# Antibody Fv mutations against a nuclear transport factor 2 family protein

The target is a nuclear transport factor 2 family protein from Sphaerisporangium.

Target sequence: MDVIERYFQVAQRQDHEGVAACFSEDGVVVDEGRAYRGRPEIQGWREATAGTWTYTVTVLDTEHLGGQEYKAHTLVRGDFPGGEVKLTFRFTLRDGLIARLHIGEQP

Starting Fv, with heavy and light chains each numbered sequentially: VH: EVQLVESGGGLVQPGGSLRLSCAASGFTFSSYIIHWVRQSPGKGLEWVARILPKNGDTRYADSVKGRFTISADTSKNTAYLQMNSLRAEDTAIYYCSREKLGGKNYFDYWGQGTLVTVSS VL: DIQMTQSPILLSASVGDRVTITCRASQDIDNLLAWYQQRTNGSPRLLIYSANKLQSGVPSRFSGSRSGTDFTLTISSLQPEDIADYYCQQLLEYPFTFGAGTKVEIK

Predicted complex (target, then binder):
């Protein structure tokens, strides 16, 4: 799935404008209980996140949940306490772009 | 002390224009998103527009798009709502409010409001 | 647009009563819902954010809860100063929509 793969590629190289461009104009990211709505807010989210910790995201697998919904299980390693965490990225796609992304720890 | 003070409301004829001001004090203006929300007996509370003063990015409700322009002057800690081509359904009390950029999602402070009446 | 259906429109109760106001979102909004109080001739005042978190300075008799897309504001023991209009608002995506309001009065 090209846009999901593109998201991780541009995020890893810290192309914050490129991350925002993966979303529809009305796209939403929900991360840590906070919503970032539309491309300018999403770009700001990436800029702020990259300033806090140094880390890498490894996609372990991707799962099609049905329809336009996909899940990526990831391993995040970095200089934060604990050094690593598994996060689940849940994507809702629309017209080849990301309409919604929810990031959280897997139940 | 956080303050948001709206001004510029008044009586105007349909097709006319008004410019509302939202003067802010007591907080770092560029750390917030500034919203305009209006309240009328017919439609209740309705979000109108917002601006990110940090970079000038704007969003509008469909009902006002093309007629209203939100702007900000960070040197004056003031947001503005230029309202053109006013219609009777724009009659409302106009509030400005703030939302912390990068913080939790809520409007934690609202001004006292300024009344706009559009009537022939 | 996300519709917020608020009920009841009018609530009459006695001092000391437990009162409950509900909002239903037309689609999933996560916990991105706020409750506001507006007294006569006043501006909206934030009571509850993130569906169930009490804003600083708000009495503990106010609480919020979520079940799916149904959200509830509860006043555990109604006081005379709680006479006001109450509104919910979703903050997931633009346009940020409000419930139609609930007028609370003392019998």
């Amino acid at each position: 799935m090209d846009v999901i793969e593109r998201y991780f590629q541009v995020a890893q190289r810290q192309d914050h404008e490129g991350v925002a461009a993966c979303f529809s104009e009305d796209g939403v990211v929900v991360d840590e209980g906070r919503a970032y709505r539309g491309r300018p807010e999403i770009q700001g989210w990436r800029e702020a996140t990259a300033g806090t910790w140094t880390y890498t995201v490894t996609v372990l697998d991707t799962e099609h949940l049905g329809g336009q919904e996909y899940k990526a299980h990831t391993l995040v390693r970095g200089d934060f306490p604990g050094g690593e965490v598994k996060l689940t990225f849940r994507f809702t796609l629309r017209d080849g772009l990301i309409a919604r992304l929810h990031i959280g720890e897997q139940p | 002390e956080v303050q948001l003070v709206e001004s510029g409301g008044g009586l105007v004829q349909p097709g006319g224009s008004l410019r509302l001001s939202c003067a802010a004090s007591g907080f770092t203006f560029s750390s917030y998103i500034i919203h305009w929300v209006r309240q009328s007996p017919g439609k209740g509370l309705e979000w109108v527009a917002r601006i990110l003063p940090k970079n000038g990015d704007t969003r509008y409700a469909d009902s006002v798009k093309g007629r209203f322009t939100i702007s900000a002057d960070t040197s004056k800690n003031t947001a503005y709502l230029q309202m053109n081509s006013l219609r009777a359904e724009d009659t409302a009390i106009y509030y400005c409010s703030r939302e912390k950029l990068g913080g939790k999602n809520y409007f934690d402070y609202w001004g006292q409001g300024t009344l706009v009446t559009v009537s022939s | 647009d996300i519709q917020m259906t608020q009920s009841p429109i009018l609530l009459s109760a006695s001092v000391g009563d437990r009162v409950t106001i509900t909002c239903r979102a037309s689609q999933d909004i996560d916990n991105l819902l706020a409750w506001y109080q507006q007294r006569t001739n006043g501006s909206p005042r934030l009571l509850i954010y993130s569906a169930n978190k009490l804003q600083s300075g708000v009495p503990s008799r106010f609480s919020g809860s979520r079940s799916g897309t149904d959200f509830t504001l509860t006043i555990s023991s109604l006081q005379p100063e709680d006479i006001a209009d109450y509104y919910c608002q979703q903050l997931l995506e633009y346009p940020f929509t409000f419930g139609a309001g609930t007028k609370v009065e003392i019998k």

All structures and binding effects described here are computed, and none has been measured.

Round 1. If glutamine is introduced in place of heavy Arg50 and arginine in place of heavy Lys100, predicted binding is impaired. Arg50, in CDR-H2, forms a salt bridge with target Glu41, while Lys100, in CDR-H3, has no stable contact. The variant cannot be placed reliably, but neutral glutamine cannot pair charges with Glu41, which is the likelier cost.

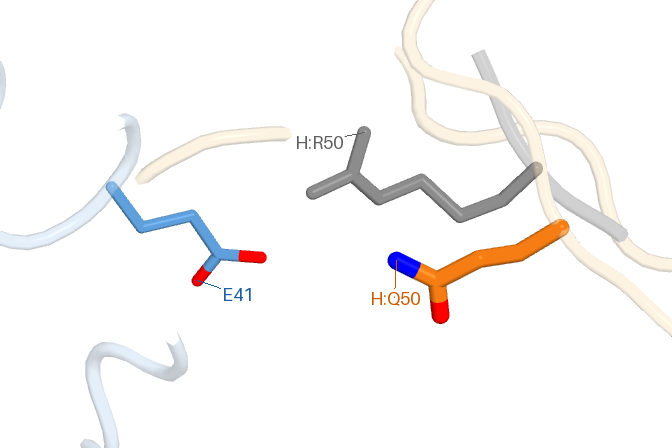
Glutamine in place of heavy Arg50 near target Glu41, with the old side chain gray, the new one orange and target residues blue. Throughout, dashed lines are the polar contacts of just the one model drawn; the text follows the consensus of the predictions, so the two can differ.

Round 2. The variant with arginine in place of light Leu32 and phenylalanine in place of light Leu91 shows a large loss of predicted affinity. Leu32, in CDR-L1, rests against target Ala35, and the backbone of Leu91, in CDR-L3, hydrogen-bonds to target Arg37. The new binding mode is uncertain. A positive charge may be unwelcome near target Arg34 and Arg37, or the ring may disturb the loop.

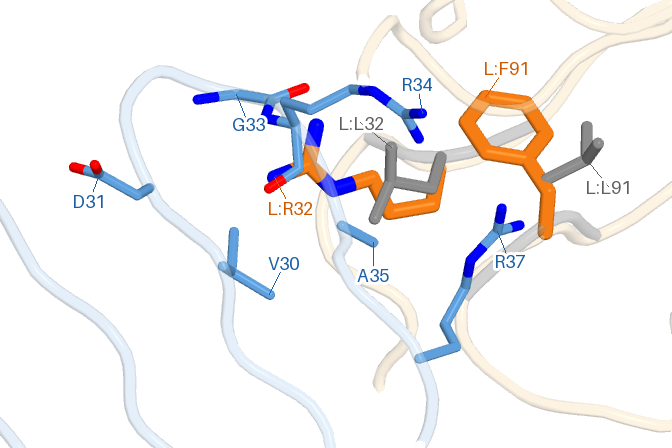
Arginine in place of light Leu32 and phenylalanine in place of light Leu91, overlaid on the parent pose near target Arg34, Ala35 and Arg37.

Round 3. With tyrosine in place of both light Asp30 and light Leu92, the Fv is predicted to bind worse. Asp30 hydrogen-bonds to target His102, and Leu92 only grazes the target around Val30, Ala35 and Arg100. No dependable pose emerges to show whether replacing the aspartate or fitting in two rings is the problem.

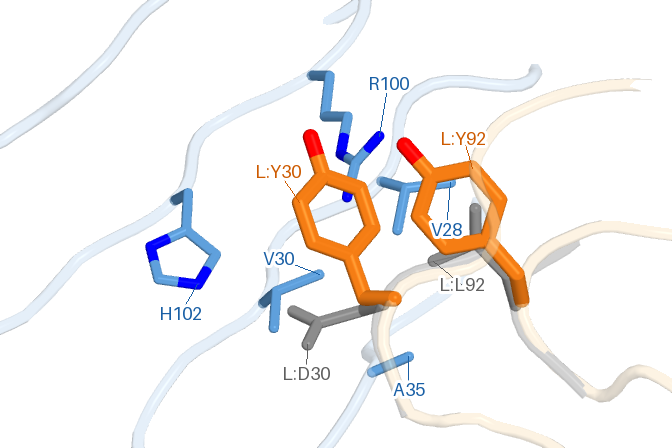
Tyrosines in place of light Asp30 and Leu92, overlaid on the parent pose near target Val30, Arg100 and His102.

Round 4. Glycine in place of heavy Lys104 and aspartate in place of light Phe96 yield a much tighter predicted binder. Phe96 lies against target Arg37, whereas aspartate forms a salt bridge with it. Lys104 brushes target Arg34, and glycine makes no lasting contact. The new ion pair and the removal of a positive charge near Arg34 may both help. Both mutations enter the parent sequence.

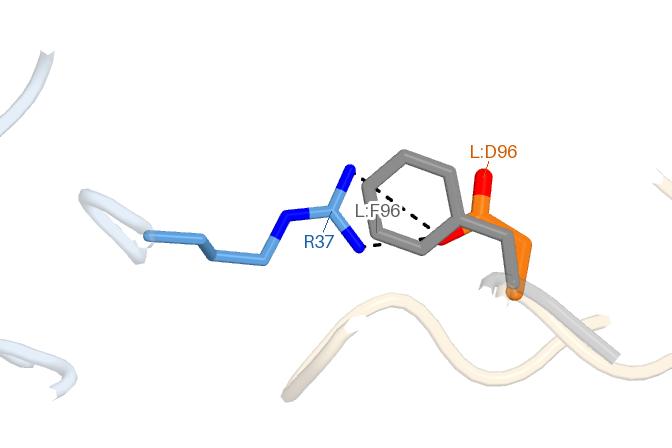
Aspartate in place of light Phe96, beside target Arg37.

Round 5. If aspartate goes in place of heavy Arg59 and phenylalanine in place of light Leu92, predicted binding is severely impaired. In the parent, Arg59 hydrogen-bonds to the backbone of target Glu25, and Leu92 sits against target Arg100. The variant has no trustworthy pose. Aspartate cannot donate a hydrogen bond as arginine does, though the ring could also be responsible.

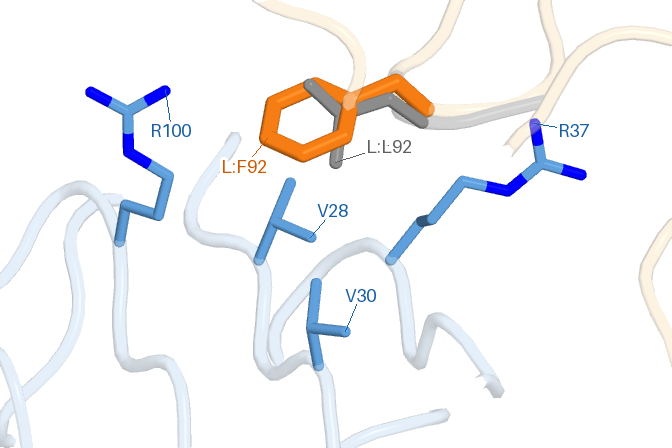
Phenylalanine in place of light Leu92, with target Val28, Val30, Arg37 and Arg100.

Round 6. Tyrosine in place of heavy Arg50 and glycine in place of light Tyr94 bring a large drop in predicted affinity. Both original residues hold target Glu41, Arg50 by a salt bridge and Tyr94 by a hydrogen bond, and Tyr94 also packs against target Arg37. Removing both partners of Glu41 plausibly explains why the variant finds no convincing position.

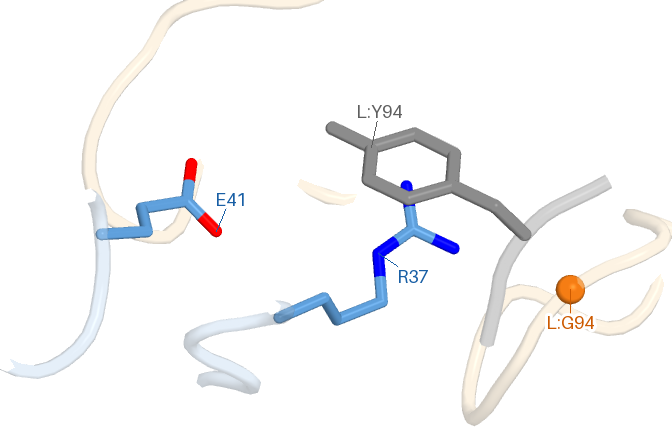
Glycine in place of light Tyr94, near target Arg37 and Glu41.

Round 7. For the variant with glycine in place of light Asp30 and alanine in place of light Tyr94, the modelled interface binds far worse. Its pose is unresolved, but glycine has no side chain to bond with target His102. Alanine offers neither a ring for target Arg37 nor a hydroxyl for target Glu41.

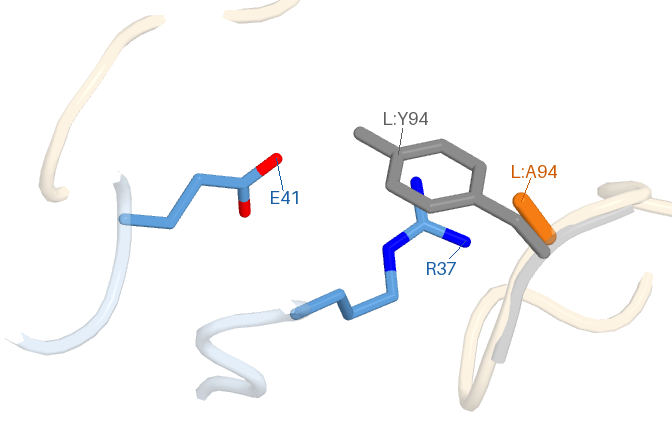
Alanine in place of light Tyr94, overlaid on the parent pose near target Arg37 and Glu41.

Round 8. Lysine in place of light Leu91 and asparagine in place of light Asp96 yield a looser predicted binder. Position 91 keeps its backbone hydrogen bond to target Arg37 but now puts a positive charge beside it, while position 96 goes from a salt bridge to a faint contact. Both changes probably make the pocket less hospitable to arginine. Heavy Gly103 also loses its backbone bond to target Arg34, although heavy Leu52 gains packing against target Glu41.

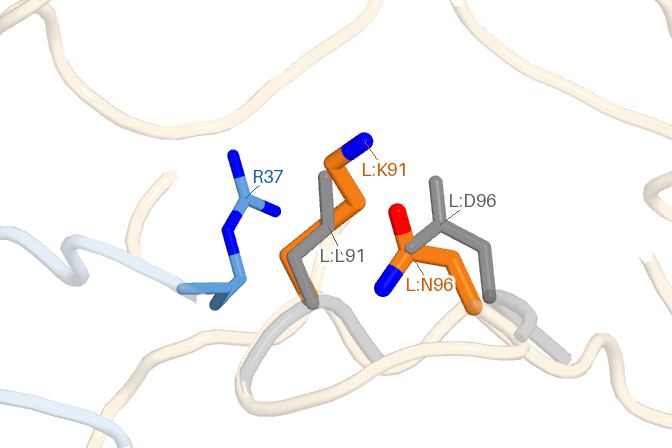
Lysine in place of light Leu91 and asparagine in place of light Asp96, around target Arg37.

Round 9. If aspartate is put in place of heavy Leu52 and glycine in place of heavy Asp57, predicted binding weakens. Leu52 lightly touches target Glu41 and Asp57 rests on target Pro40, but neither replacement keeps a stable contact. Heavy Asn105 also stops packing against target Arg34. CDR-H2 seems to lose its cover of the target helix, and Glu41 may repel the new acid.

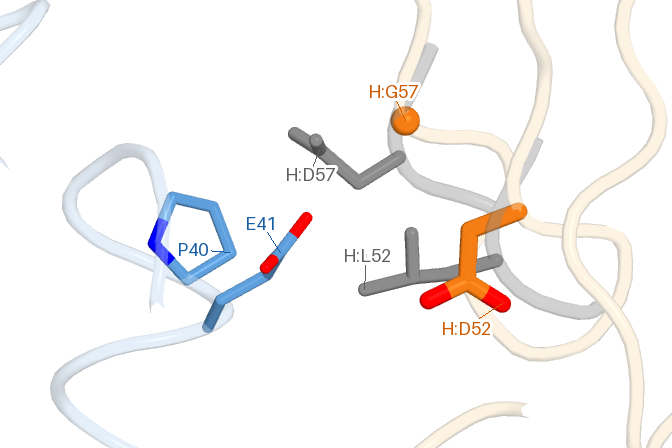
Aspartate in place of heavy Leu52 and glycine in place of heavy Asp57, near target Pro40 and Glu41.

Round 10. The variant with aspartate in place of heavy Glu99 and leucine in place of light Tyr94 loses predicted affinity. The shorter acid keeps the salt bridge to target Arg37, and leucine still packs against that arginine. The hydrogen bond from Tyr94 to target Glu41 disappears, which suggests that the hydroxyl matters as well as the bulk.

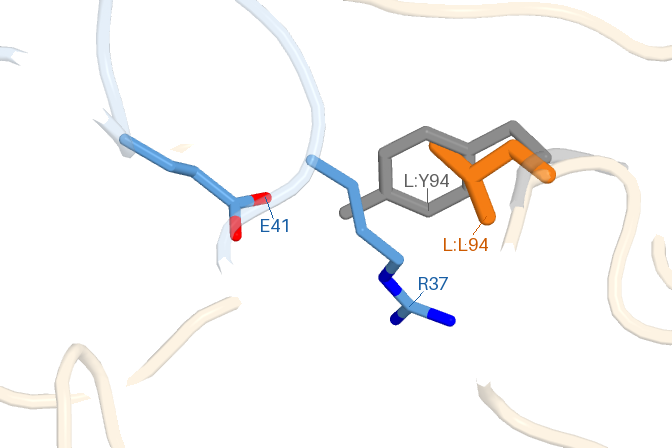
Leucine in place of light Tyr94, with target Arg37 and Glu41.

Round 11. With glycine in place of heavy Leu52 and phenylalanine in place of light Leu92, the Fv is expected to bind far worse. Leu52 has only a marginal contact with target Glu41, Leu92 packs against target Arg100, and the variant cannot be positioned with confidence. Phenylalanine at 92 also features in round 5, making it a suspect, though glycine could loosen CDR-H2.

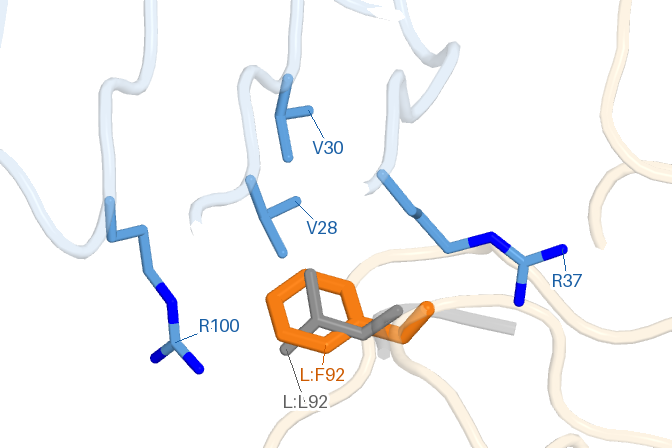
Phenylalanine in place of light Leu92, near target Val30, Arg37 and Arg100.

Round 12. Isoleucine in place of heavy Arg50 and tryptophan in place of light Asp96 yield a much looser predicted binder. Neither can maintain the original salt bridges, to target Glu41 and Arg37 respectively, and no reliable pose results. Glutamine, tyrosine and isoleucine at heavy 50 all accompany losses, which points to a need for its positive charge, although each comes with a second mutation.

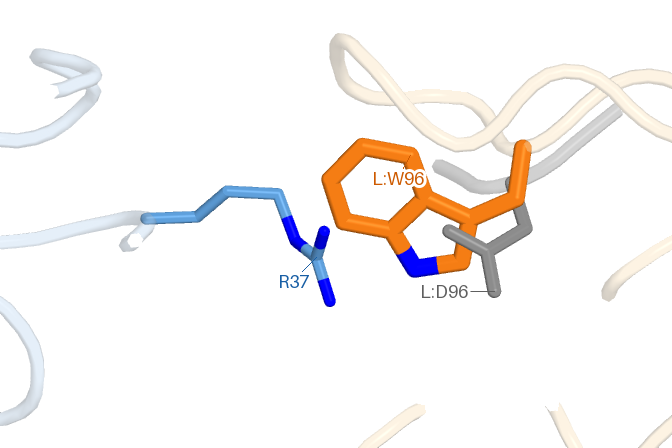
Tryptophan in place of light Asp96, near target Arg37.

Round 13. If tyrosine is introduced in place of heavy Leu52 and lysine in place of light Glu93, predicted binding falls sharply. Leu52 only skims target Glu41, and Glu93 skims target Val28, Arg37 and Arg100. These faint contacts explain little, and the variant's placement is uncertain. Reversing a negative charge near two target arginines is one plausible cause.

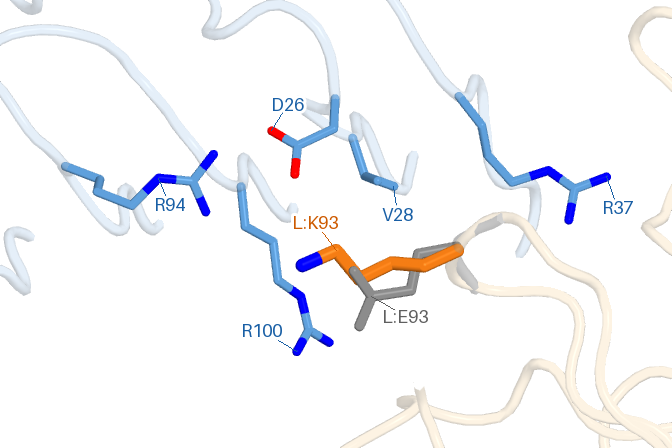
Lysine in place of light Glu93, with target Asp26, Arg37, Arg94 and Arg100.

Round 14. Tyrosine in place of heavy Gly103 and methionine in place of heavy Asn105 give a large loss of predicted affinity. The Gly103 backbone hydrogen-bonds to target Arg34, while Asn105 packs against target Arg34 and Ala35 and bonds to the Ala35 backbone. The replacements merely brush this stretch, and new packing of heavy Leu52 and Leu101 against target Glu41 does not compensate. CDR-H3 probably needs compact residues here to bond closely with the strand.

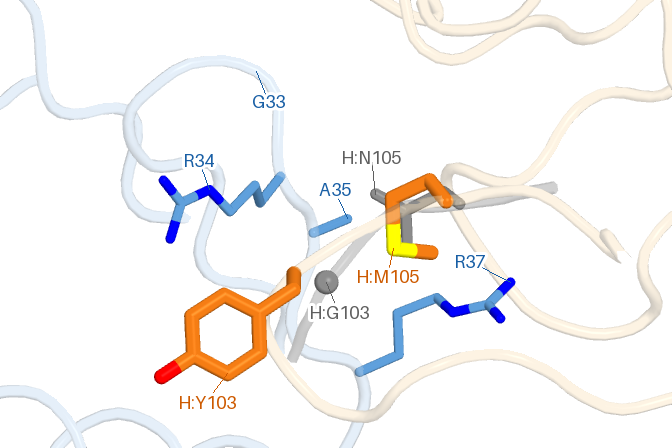
Tyrosine in place of heavy Gly103 and methionine in place of heavy Asn105, along target Gly33, Arg34 and Ala35.

Round 15. For the variant with phenylalanine in place of heavy Asn55 and asparagine in place of heavy Gly104, the modelled interface binds better. Asn55 hardly reaches target Pro40, whereas phenylalanine packs against it, a favorable pairing of aromatic and proline rings. Asn104 adds a hydrogen bond to target Arg34, although heavy Asn105 loses its packing there. Either new contact could drive the gain, and both mutations join the parent sequence.

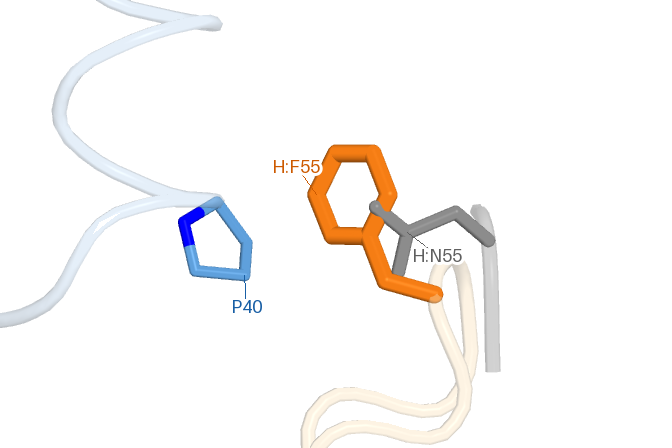
Phenylalanine in place of heavy Asn55, beside target Pro40.

Round 16. Tryptophan in place of light Leu92 and phenylalanine in place of light Asp96 yield a tighter predicted binder. Leu92 contacts target Arg100, whereas tryptophan covers target Val30 and Ala35 and hydrogen-bonds through its backbone to target Arg37. Light Glu93 now packs against Arg37 too. The restored Phe96 makes no stable contact, so the salt bridge is gone. Also lost are the hydrogen bonds from light Asp30 to target His102 and light Leu91 to Arg37, and the packing of light Leu32 against Val30.

Covering the nonpolar patch may outweigh these losses. Aromatic character alone cannot be the reason, since variants with tyrosine or phenylalanine at 92 fare poorly, so the indole's shape or the accompanying mutations may matter. Both mutations are carried into the parent sequence.

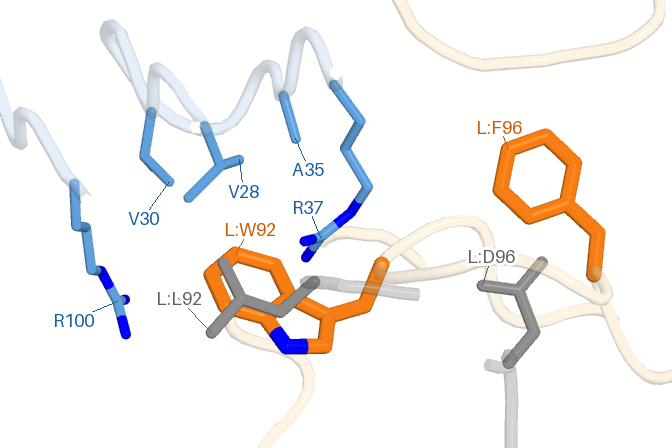
Tryptophan in place of light Leu92 and phenylalanine in place of light Asp96, with target Val30, Ala35, Arg37 and Arg100.

Round 17. If tyrosine goes in place of heavy Phe55 and asparagine in place of light Leu32, predicted binding is about unchanged. Tyrosine keeps the packing against target Pro40 and Gln43, reaches target Gly44 and hydrogen-bonds to target Glu47. Asparagine trades packing against target Gly33 and Ala35 for a bond to the Gly33 backbone. CDR-H3 gains a salt bridge and backbone bonds to target Arg34 but loses bonds to target Ala35 and Tyr36, and light Glu93 loses its packing against target Arg37. The exchanges appear to cancel, and the parent sequence stays.

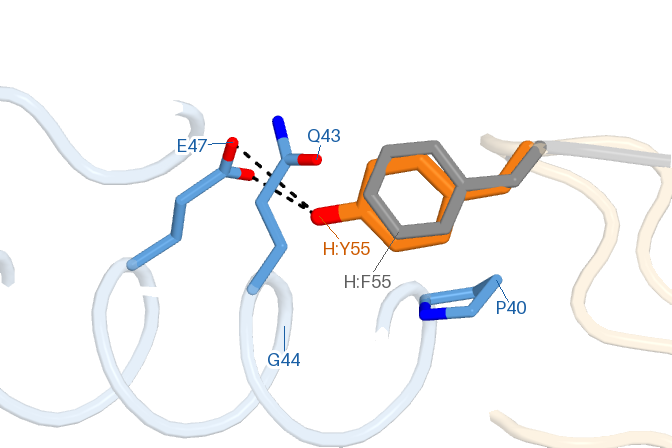
Tyrosine in place of heavy Phe55, with target Pro40, Gln43, Gly44 and Glu47.

The best design is that of round 16, with a confidently modelled interface and far better predicted binding than the start. Its net mutations are phenylalanine in place of heavy Asn55, asparagine in place of heavy Lys104 and tryptophan in place of light Leu92.

Final sequence: VH: EVQLVESGGGLVQPGGSLRLSCAASGFTFSSYIIHWVRQSPGKGLEWVARILPKFGDTRYADSVKGRFTISADTSKNTAYLQMNSLRAEDTAIYYCSREKLGGNNYFDYWGQGTLVTVSS VL: DIQMTQSPILLSASVGDRVTITCRASQDIDNLLAWYQQRTNGSPRLLIYSANKLQSGVPSRFSGSRSGTDFTLTISSLQPEDIADYYCQQLWEYPFTFGAGTKVEIK

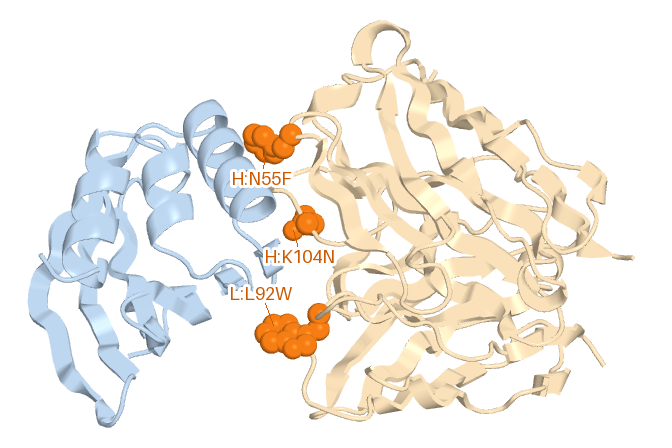
The final complex, with the target pale blue, the binder pale orange and side chains that differ from the start as orange spheres.

The predictions favor a binder that grips both the target strand around Arg37 and the helix around Glu41, though paired mutations leave each residue's share uncertain. On the helix, target Glu41 suits a positive charge at heavy 50 and a tyrosine at light 94, whose ring also lies against Arg37. Target Pro40 suits an aromatic ring at heavy 55, flanked by heavy Leu52 and Asp57, while heavy Lys54 pairs with target Glu47.

Along the strand, the predictions favor compact heavy Gly102, Gly103 and Asn105 bonding to target Tyr36 and Ala35, heavy Arg59 bonding to the Arg37 backbone, and tryptophan at light 92 over target Val30 and Ala35. An acid at light 96 can pair with Arg37, but the best design does without it. The predictions disfavor new positive charges near the target's arginines, bulky residues at heavy 103 and 105, phenylalanine or tyrosine at light 92 in the combinations tried, and removing either polar partner of Glu41.